# Fitting a minibinder to ribosomal protein bL9

A phenylalanine sits in a helical stretch of the target, close to a tyrosine and bordered by arginines and lysines. This site belongs to large ribosomal subunit protein bL9 from Acidithiobacillus ferrooxidans, and the starting binder was a 67-residue design with two helices.

Target sequence: MKVILLERINKLGRLGDVVEVRPGYGRNFLVPQGKAVVANQRNLEDFAARKAALEQVEAERLLAAQQRAAALADAMVTIALQAGEDGRLFGSVGLHDISAALAALGHEVAHSEIRLAGGPIKRIGEFPVRVHLHPEVELDVMVFVERA

Starting binder: QLTEETLEDFQDGFEFFMDEFEEYLEYLENGEEPDEDFLEEYSNAKQYFLIDMEIFLEAMEEELENQ

Predicted structure:
Amino acid sequence: MKVILLERINKLGRLGDVVEVRPGYGRNFLVPQGKAVVANQRNLEDFAARKAALEQVEAERLLAAQQRAAALADAMVTIALQAGEDGRLFGSVGLHDISAALAALGHEVAHSEIRLAGGPIKRIGEFPVRVHLHPEVELDVMVFVERA
Amino acid sequence: QLTEETLEDFQDGFEFFMDEFEEYLEYLENGEEPDEDFLEEYSNAKQYFLIDMEIFLEAMEEELENQ
């Protein structure tokens, strides 16, 4: 059964792709859930009219992510917490803390866009933190954790 | 209504889910976490199987009531 995807579905394809699927999967899941439409002539023509608008949305998302990355390129975030003499924090610095600190600098970065490979930061120091804005747009932002 | 299509869809949904479940078990055996792409497909296969099973069971119940 051929269908036109109305959203990105991992391992099947991208929005607007015409793909072959199991007939029951198309009929009982994809189509009723609004995730695809049957790839007949009428639906192909109707989708072609929508495709330009959808491609525009994708291009705008990439451009917006590139603009956000440019604004973040030289951002330096400082977070001050209580720490012992050995440099261990009483608490930790997590995704929400980094998100909040970026927001205080005027950068709207959701915690879901931040990657901490080693988990929460538990010491004073300097830490590169990966920010994922788009599948094609990633950068590191330096986070400075200081004694309050 | 119980039909060849209803039975085929149920069997197909079961096979698809079982294939995905076997792949999930491989992640566990290797001490690996499944990536988000796999977890999405696994969830979709599970939902599709549950839909097909519900359709099949309703068709079976209707068939028995008409006997």
């Amino acid at each position: 059964m051929k269908v036109i995807l109305l959203e990105r579905i991992n391992k099947l394809g991208r929005l607007g792709d015409v793909v072959e699927v199991r007939p029951g999967y198309g009929r009982n899941f994809l189509v009723p859930q609004g995730k695809a439409v049957v790839a007949n002539q009428r639906n192909l023509e109707d989708f072609a009219a929508r495709k330009a608008a959808l491609e525009q949305v994708e291009a705008e998302r990439l451009l917006a992510a590139q603009q956000r990355a440019a604004a973040l390129a030289d951002a330096m975030v400082t977070i001050a917490l209580q720490a012992g003499e050995d440099g261990r924090l009483f608490g930790s610095v997590g995704l929400h803390d980094i998100s909040a600190a970026l927001a205080a600098l005027g950068h709207e970065v959701a915690h879901s866009e931040i990657r901490l490979a080693g988990g929460p930061i538990k010491r004073i120091g300097e830490f590169p933190v990966r920010v994922h804005l788009h599948p094609e747009v990633e950068l590191d932002v330096m986070v400075f954790v200081e004694r309050a | 209504q119980l039909t060849e299509e209803t039975l085929e869809d149920f069997q197909d949904g079961f096979e698809f889910f079982m294939d995905e479940f076997e792949e999930y078990l491989e992640y566990l055996e290797n001490g690996e976490e499944p990536d988000e792409d796999f977890l999405e497909e696994y969830s979709n296969a599970k939902q599709y199987f549950l839909i097909d099973m519900e359709i099949f069971l309703e068709a079976m119940e209707e068939e028995l009531e008409n006997q």

All structures and outcomes here came from computational prediction of the interface, not from measurement. Each candidate was made by substituting residues in the incumbent, the best binder so far, and was then compared with it.

## Around the target's Tyr25 and Asn28

Relative to the starting design, Phe16 to Met made a better predicted binder. In the first helix, the phenylalanine had rested against the target's Arg22 and Tyr25. Methionine kept only Tyr25, while the binder's Glu41 gained a hydrogen bond to target Asn10. A flexible hydrophobic chain may have fitted here more easily than a rigid ring. Met16 was carried forward.

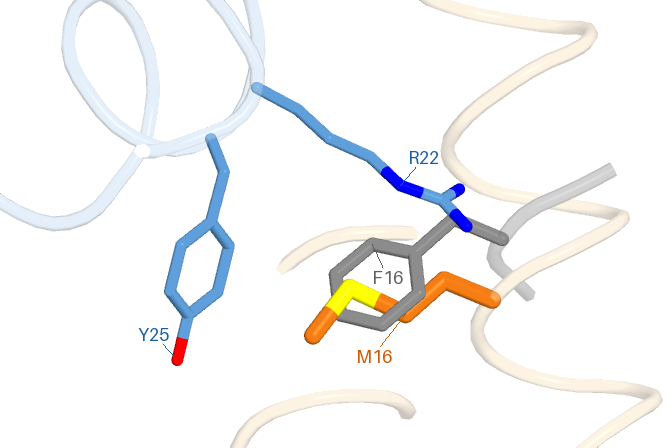
Phe16 to Met is shown with the old side chain in gray, the new one in orange, and target Arg22 and Tyr25 in blue. These views use one predicted model apiece and draw its polar contacts as dashes; the text goes by what most predictions agree on, which may be fewer bonds.

Given Asp52 to Asn, in the second helix, the model expected essentially unaltered binding. Both side chains hydrogen-bonded to target Asn28, suggesting that this contact did not need a charge. The incumbent kept Asp52.

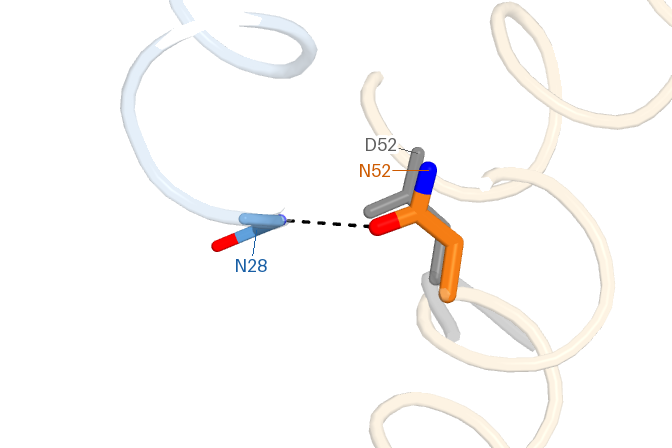
Asp52 to Asn is shown beside target Asn28.

The predicted effect of Tyr48 to Gly was strongly unfavorable. This second-helix tyrosine had lain against target Gly24, Tyr25 and Phe29 and hydrogen-bonded to the Tyr25 backbone. With glycine, the binder could not be placed reliably. Removing the ring probably left a gap that the neighboring residues of this design could not make up for.

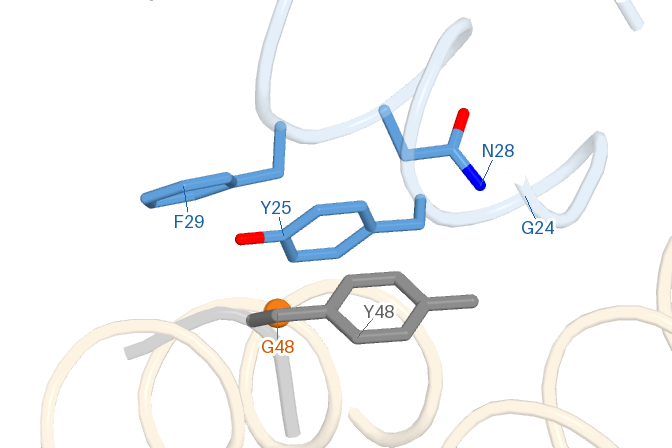
Tyr48 to Gly is shown among target Gly24, Tyr25, Asn28 and Phe29.

In comparison to the incumbent, the binder carrying Tyr48 to Trp showed a loss of predicted affinity. Its placement was also uncertain. Tryptophan is bulkier and lacks tyrosine's hydroxyl, so it may have been unable to reproduce the fit against the target backbone. Tyr48 stayed.

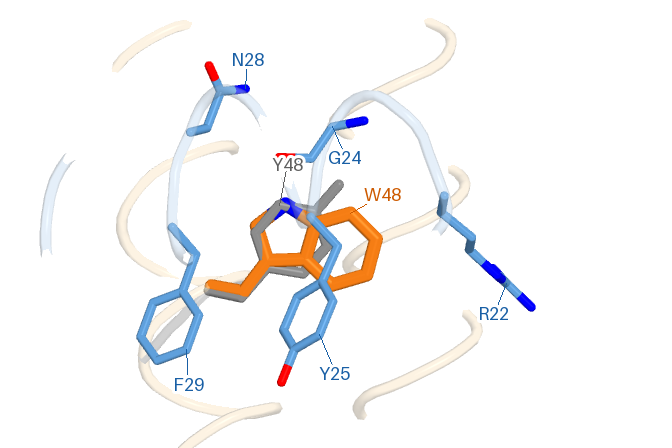
Tyr48 to Trp is shown with target Arg22, Gly24, Tyr25, Asn28 and Phe29.

## The target's loops and basic side chains

Glu40 to Gln with Asn44 to Tyr, both in the second helix, made a better predicted binder. Position 40 traded a salt bridge with target Arg8 for hydrogen bonds to the backbone of Arg8 and Asn10. Asn44 had touched only target Phe29, whereas tyrosine also reached Ile9 and Lys35 and hydrogen-bonded to Glu7 and Lys35. A ring with a polar tip plausibly suited this mixed surface, though neither substitution could be credited alone. Both joined the incumbent.

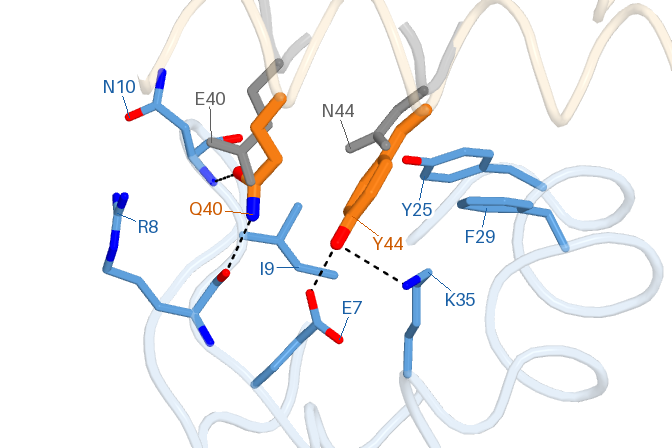
Glu40 to Gln and Asn44 to Tyr are shown with target Glu7, Arg8, Ile9, Asn10, Phe29 and Lys35.

Given Glu5 to Lys, Asp9 to Arg and Asp37 to Ala, the model expected greatly diminished binding. Glu5 and Asp9 had formed salt bridges with target Arg27, and Asp37 with target Arg8. No dependable pose emerged. Putting positive charges beside Arg27 was a likely cause, although the loss of Asp37 may have contributed. The set was dropped.

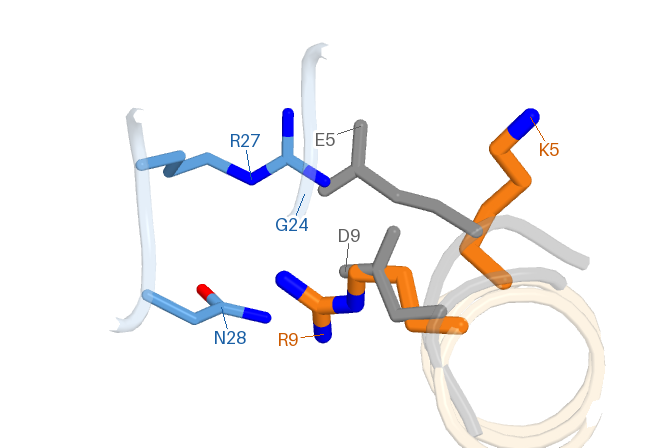
Glu5 to Lys and Asp9 to Arg, laid onto the earlier pose, are shown near target Gly24, Arg27 and Asn28.

The predicted effect of Met16 to Tyr with Tyr44 to Asn was unfavorable. Tyr16 still touched target Tyr25, but Asn44 retained only Phe29, and the binder's Gln40 and Glu41 lost their hydrogen bonds to the target loop. This suggested that Tyr44 helped seat the second helix, although the ring at position 16 could also have been costly. Neither was kept.

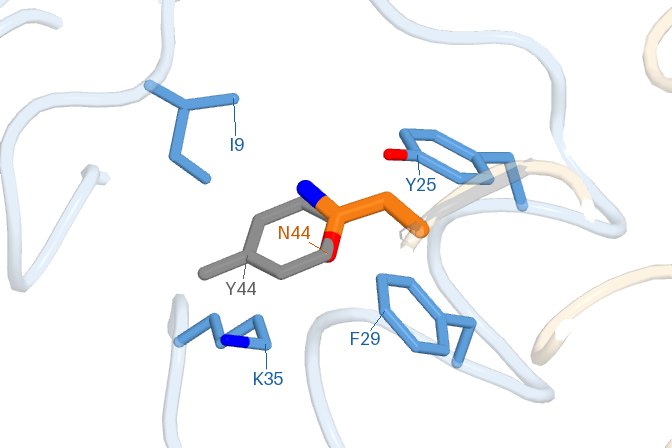
Tyr44 to Asn is shown near target Ile9, Tyr25, Phe29 and Lys35, with the old binder laid onto the new pose.

The binder carrying Glu5 to Asp and Glu41 to Lys showed a large loss of predicted affinity. The shorter Asp5 no longer reached target Arg27. Lys41 gave up the glutamate's hydrogen bond to target Asn10 and salt bridge with Lys11, and now lay against that like-charged lysine. Short reach, repulsion or both probably outweighed the hydrogen bonds gained elsewhere, and the incumbent stood.

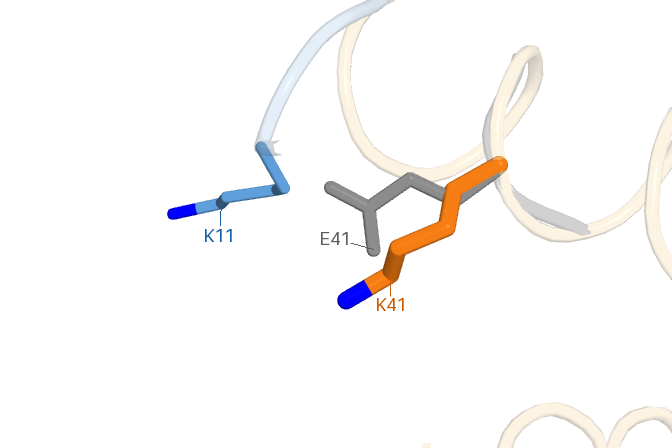
Glu41 to Lys is shown beside target Lys11, with the old binder laid onto the new pose.

## The aromatic patch and its borders

Relative to the incumbent, Met16 to Ala made a poorer predicted binder. Methionine had reached target Tyr25, while alanine made no lasting contact. The position apparently needed enough length to meet that ring, so Met16 remained.

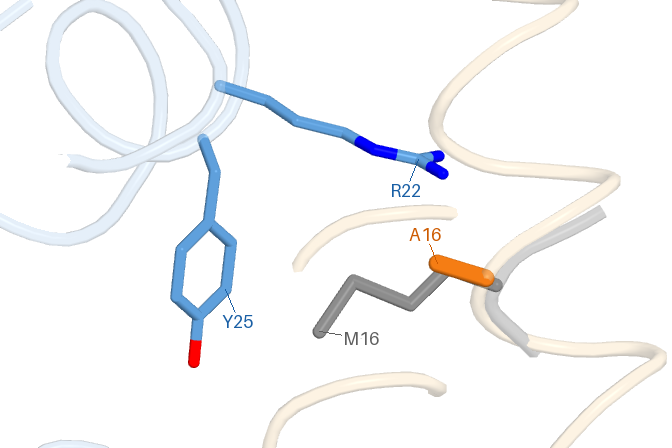
Met16 to Ala is shown near target Arg22 and Tyr25.

Given Gln47 to Glu, the model expected about the same binding. Both similarly shaped side chains leaned on target Phe29, although the binder's Asp12 lost some contact with target Arg22. The added charge seemed to offer nothing, and it was not adopted.

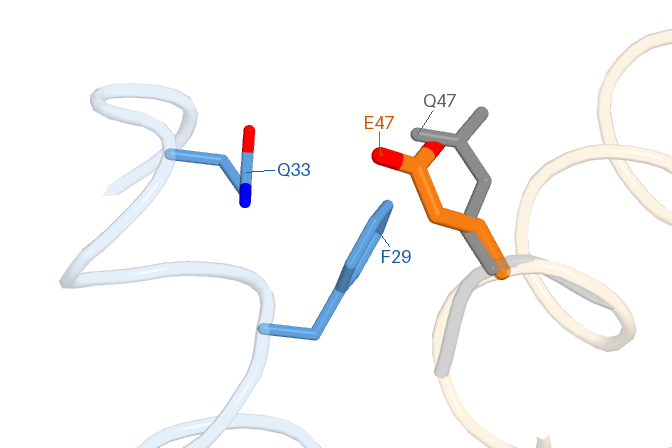
Gln47 to Glu is shown near target Phe29 and Gln33.

The predicted effect of Asp12 to Val, Gln40 to Ala and Tyr48 to Leu was strongly unfavorable. The new side chains could not supply Asp12's salt bridge with target Arg22, or the hydrogen bonds from Gln40 and Tyr48 to the target backbone. The complex had no trustworthy arrangement, so the blame could not be divided. All were discarded.

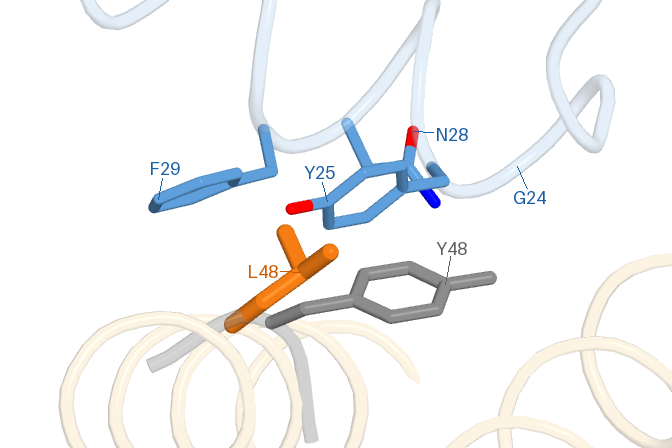
Tyr48 to Leu, laid onto the earlier pose, is shown among target Gly24, Tyr25, Asn28 and Phe29.

The binder carrying Glu5 to Leu, Tyr44 to Arg and Tyr48 to Phe showed a steep fall in predicted affinity. Leucine could not pair with target Arg27, arginine replaced a ring with positive charge near target Lys35, and phenylalanine lacked the hydroxyl for bonding to target Tyr25. With the pose again uncertain, these remained possible causes only. The incumbent was unchanged.

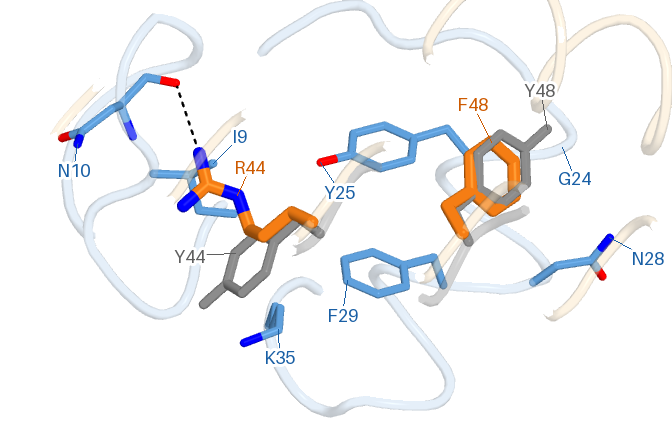
Tyr44 to Arg and Tyr48 to Phe are shown with target Ile9, Gly24, Tyr25, Phe29 and Lys35.

## From the target's Lys11 to its Gly24

Relative to the incumbent, Glu41 to Ser made a better predicted binder. Serine kept the hydrogen bond to target Asn10 but gave up the salt bridge with Lys11, which paired with the binder's Glu20 instead. The binder's Glu15 and the backbone of its Asp12 also gained bonds to target Arg22. A smaller polar residue may have let the first helix settle more favorably. Ser41 was carried forward.

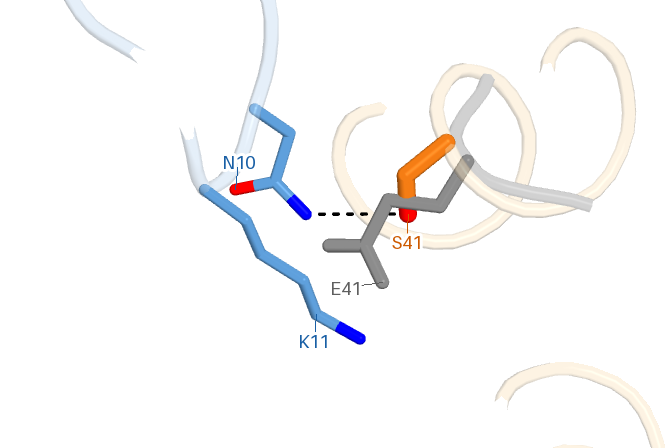
Glu41 to Ser is shown beside target Asn10 and Lys11.

Given Gly13 to Ala and Gln47 to Ser, the model expected little change in binding. Position 13 stayed clear of the target with either residue, and Ser47 still touched target Phe29. Position 47 thus appeared tolerant of size as well as charge. Neither substitution was retained.

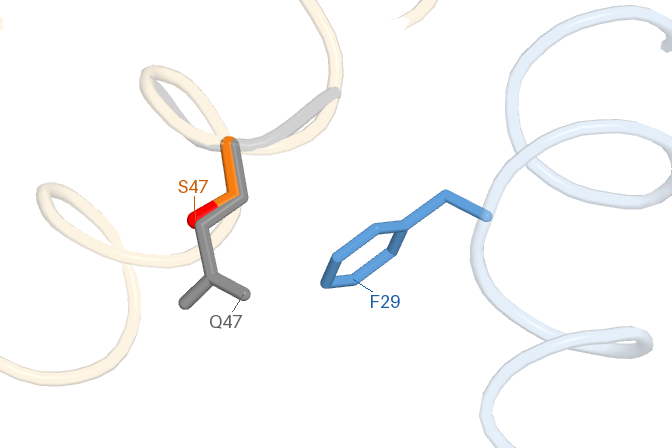
Gln47 to Ser is shown beside target Phe29.

The predicted effect of Glu8 to Gln, Asp35 to Thr and Glu61 to Gln was roughly null. None of these binder positions held a steady contact before or after, which probably explained why their charges were dispensable. Contacts with target Arg22 shifted a little, and the incumbent stayed.

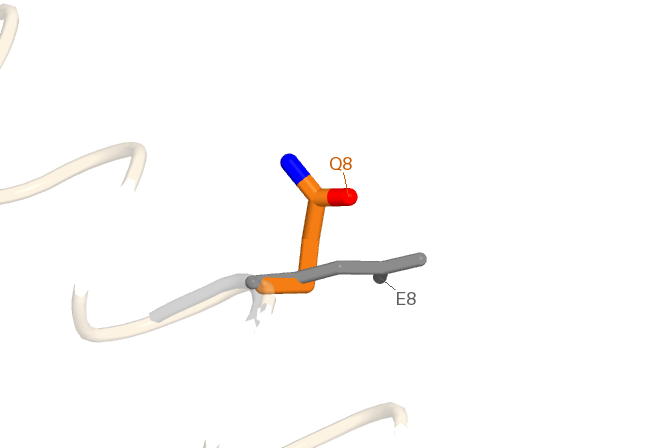
Glu8 to Gln is shown, with no target residue close enough to be drawn.

In comparison to the incumbent, the binder carrying Glu15 to Arg, Tyr48 to Gly and Asp52 to Asn showed a gain in predicted affinity. Gly48 only grazed target Tyr25 and Phe29. Asn52 kept its hydrogen bond to target Asn28, and now also touched Gly24 and bonded to its backbone. The binder's Asp9 likewise moved its hydrogen bond from Asn28 to that backbone.

Removing the ring may have let these polar groups approach Gly24. Arg15 replaced a salt bridge with a like charge near target Arg22, so its contacts did not explain the gain. In an earlier incumbent, Gly48 alone had been very unfavorable and Asn52 alone neutral, which showed how much a substitution could depend on its surroundings. All three were kept.

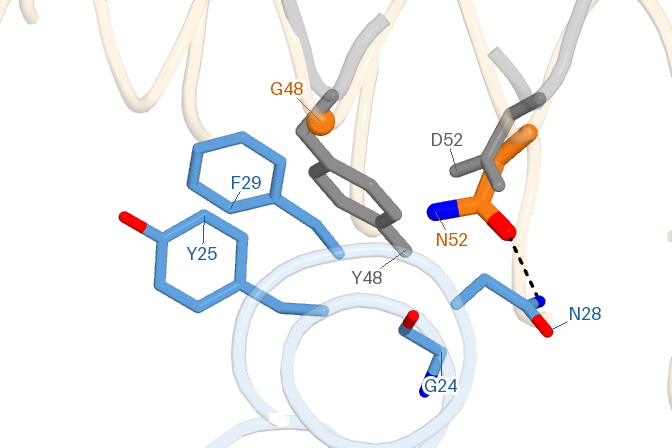
Tyr48 to Gly and Asp52 to Asn are shown among target Gly24, Tyr25, Asn28 and Phe29.

## The whole interface

That candidate was the best overall, with a confidently modelled interface and far better predicted binding than the start. It carried Arg15, Met16, Gln40, Ser41, Tyr44, Gly48 and Asn52.

Final binder: QLTEETLEDFQDGFRMFMDEFEEYLEYLENGEEPDEDFLQSYSYAKQGFLINMEIFLEAMEEELENQ

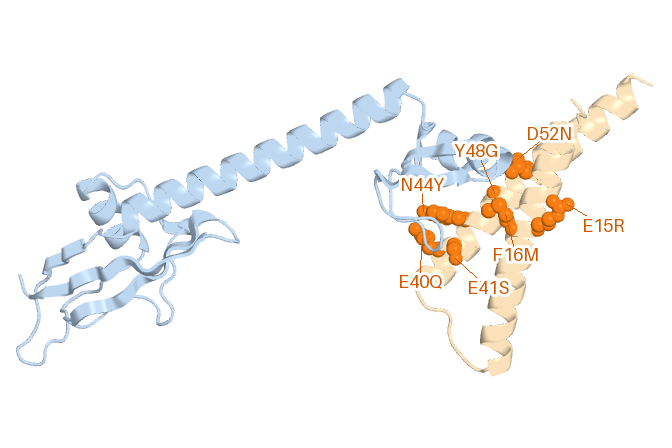
The final complex is shown with the target in pale blue, the binder in pale orange, and side chains that differ from the start as orange spheres.

On the binder's first helix, the predictions favored acids facing the target's basic residues: Glu5 and Asp9 at Arg27, Asp12 at Arg22, and Glu20 and Glu23 at Lys11. These were retained contacts, never tested singly. Position 16 did best with a long, flexible hydrophobic chain against target Tyr25.

On the second helix, they favored Tyr44 across target Ile9, Phe29 and Lys35, together with Gln40 bonding to the loop backbone and a small polar residue at 41 beside target Asn10. Asp37 paired with target Arg8, Ile51 and Ile55 covered target Asn28, and position 47 was permissive. The region around target Gly24 accepted either Tyr48 or, in the company of Asn52 and Arg15, Gly48.

The predictions argued against alanine at 16, tryptophan at 48, and removing Tyr48 with no accompanying change. They also disfavored combinations that took away the acids reaching target Arg27, replaced Tyr44, or set a positive charge against target Lys11.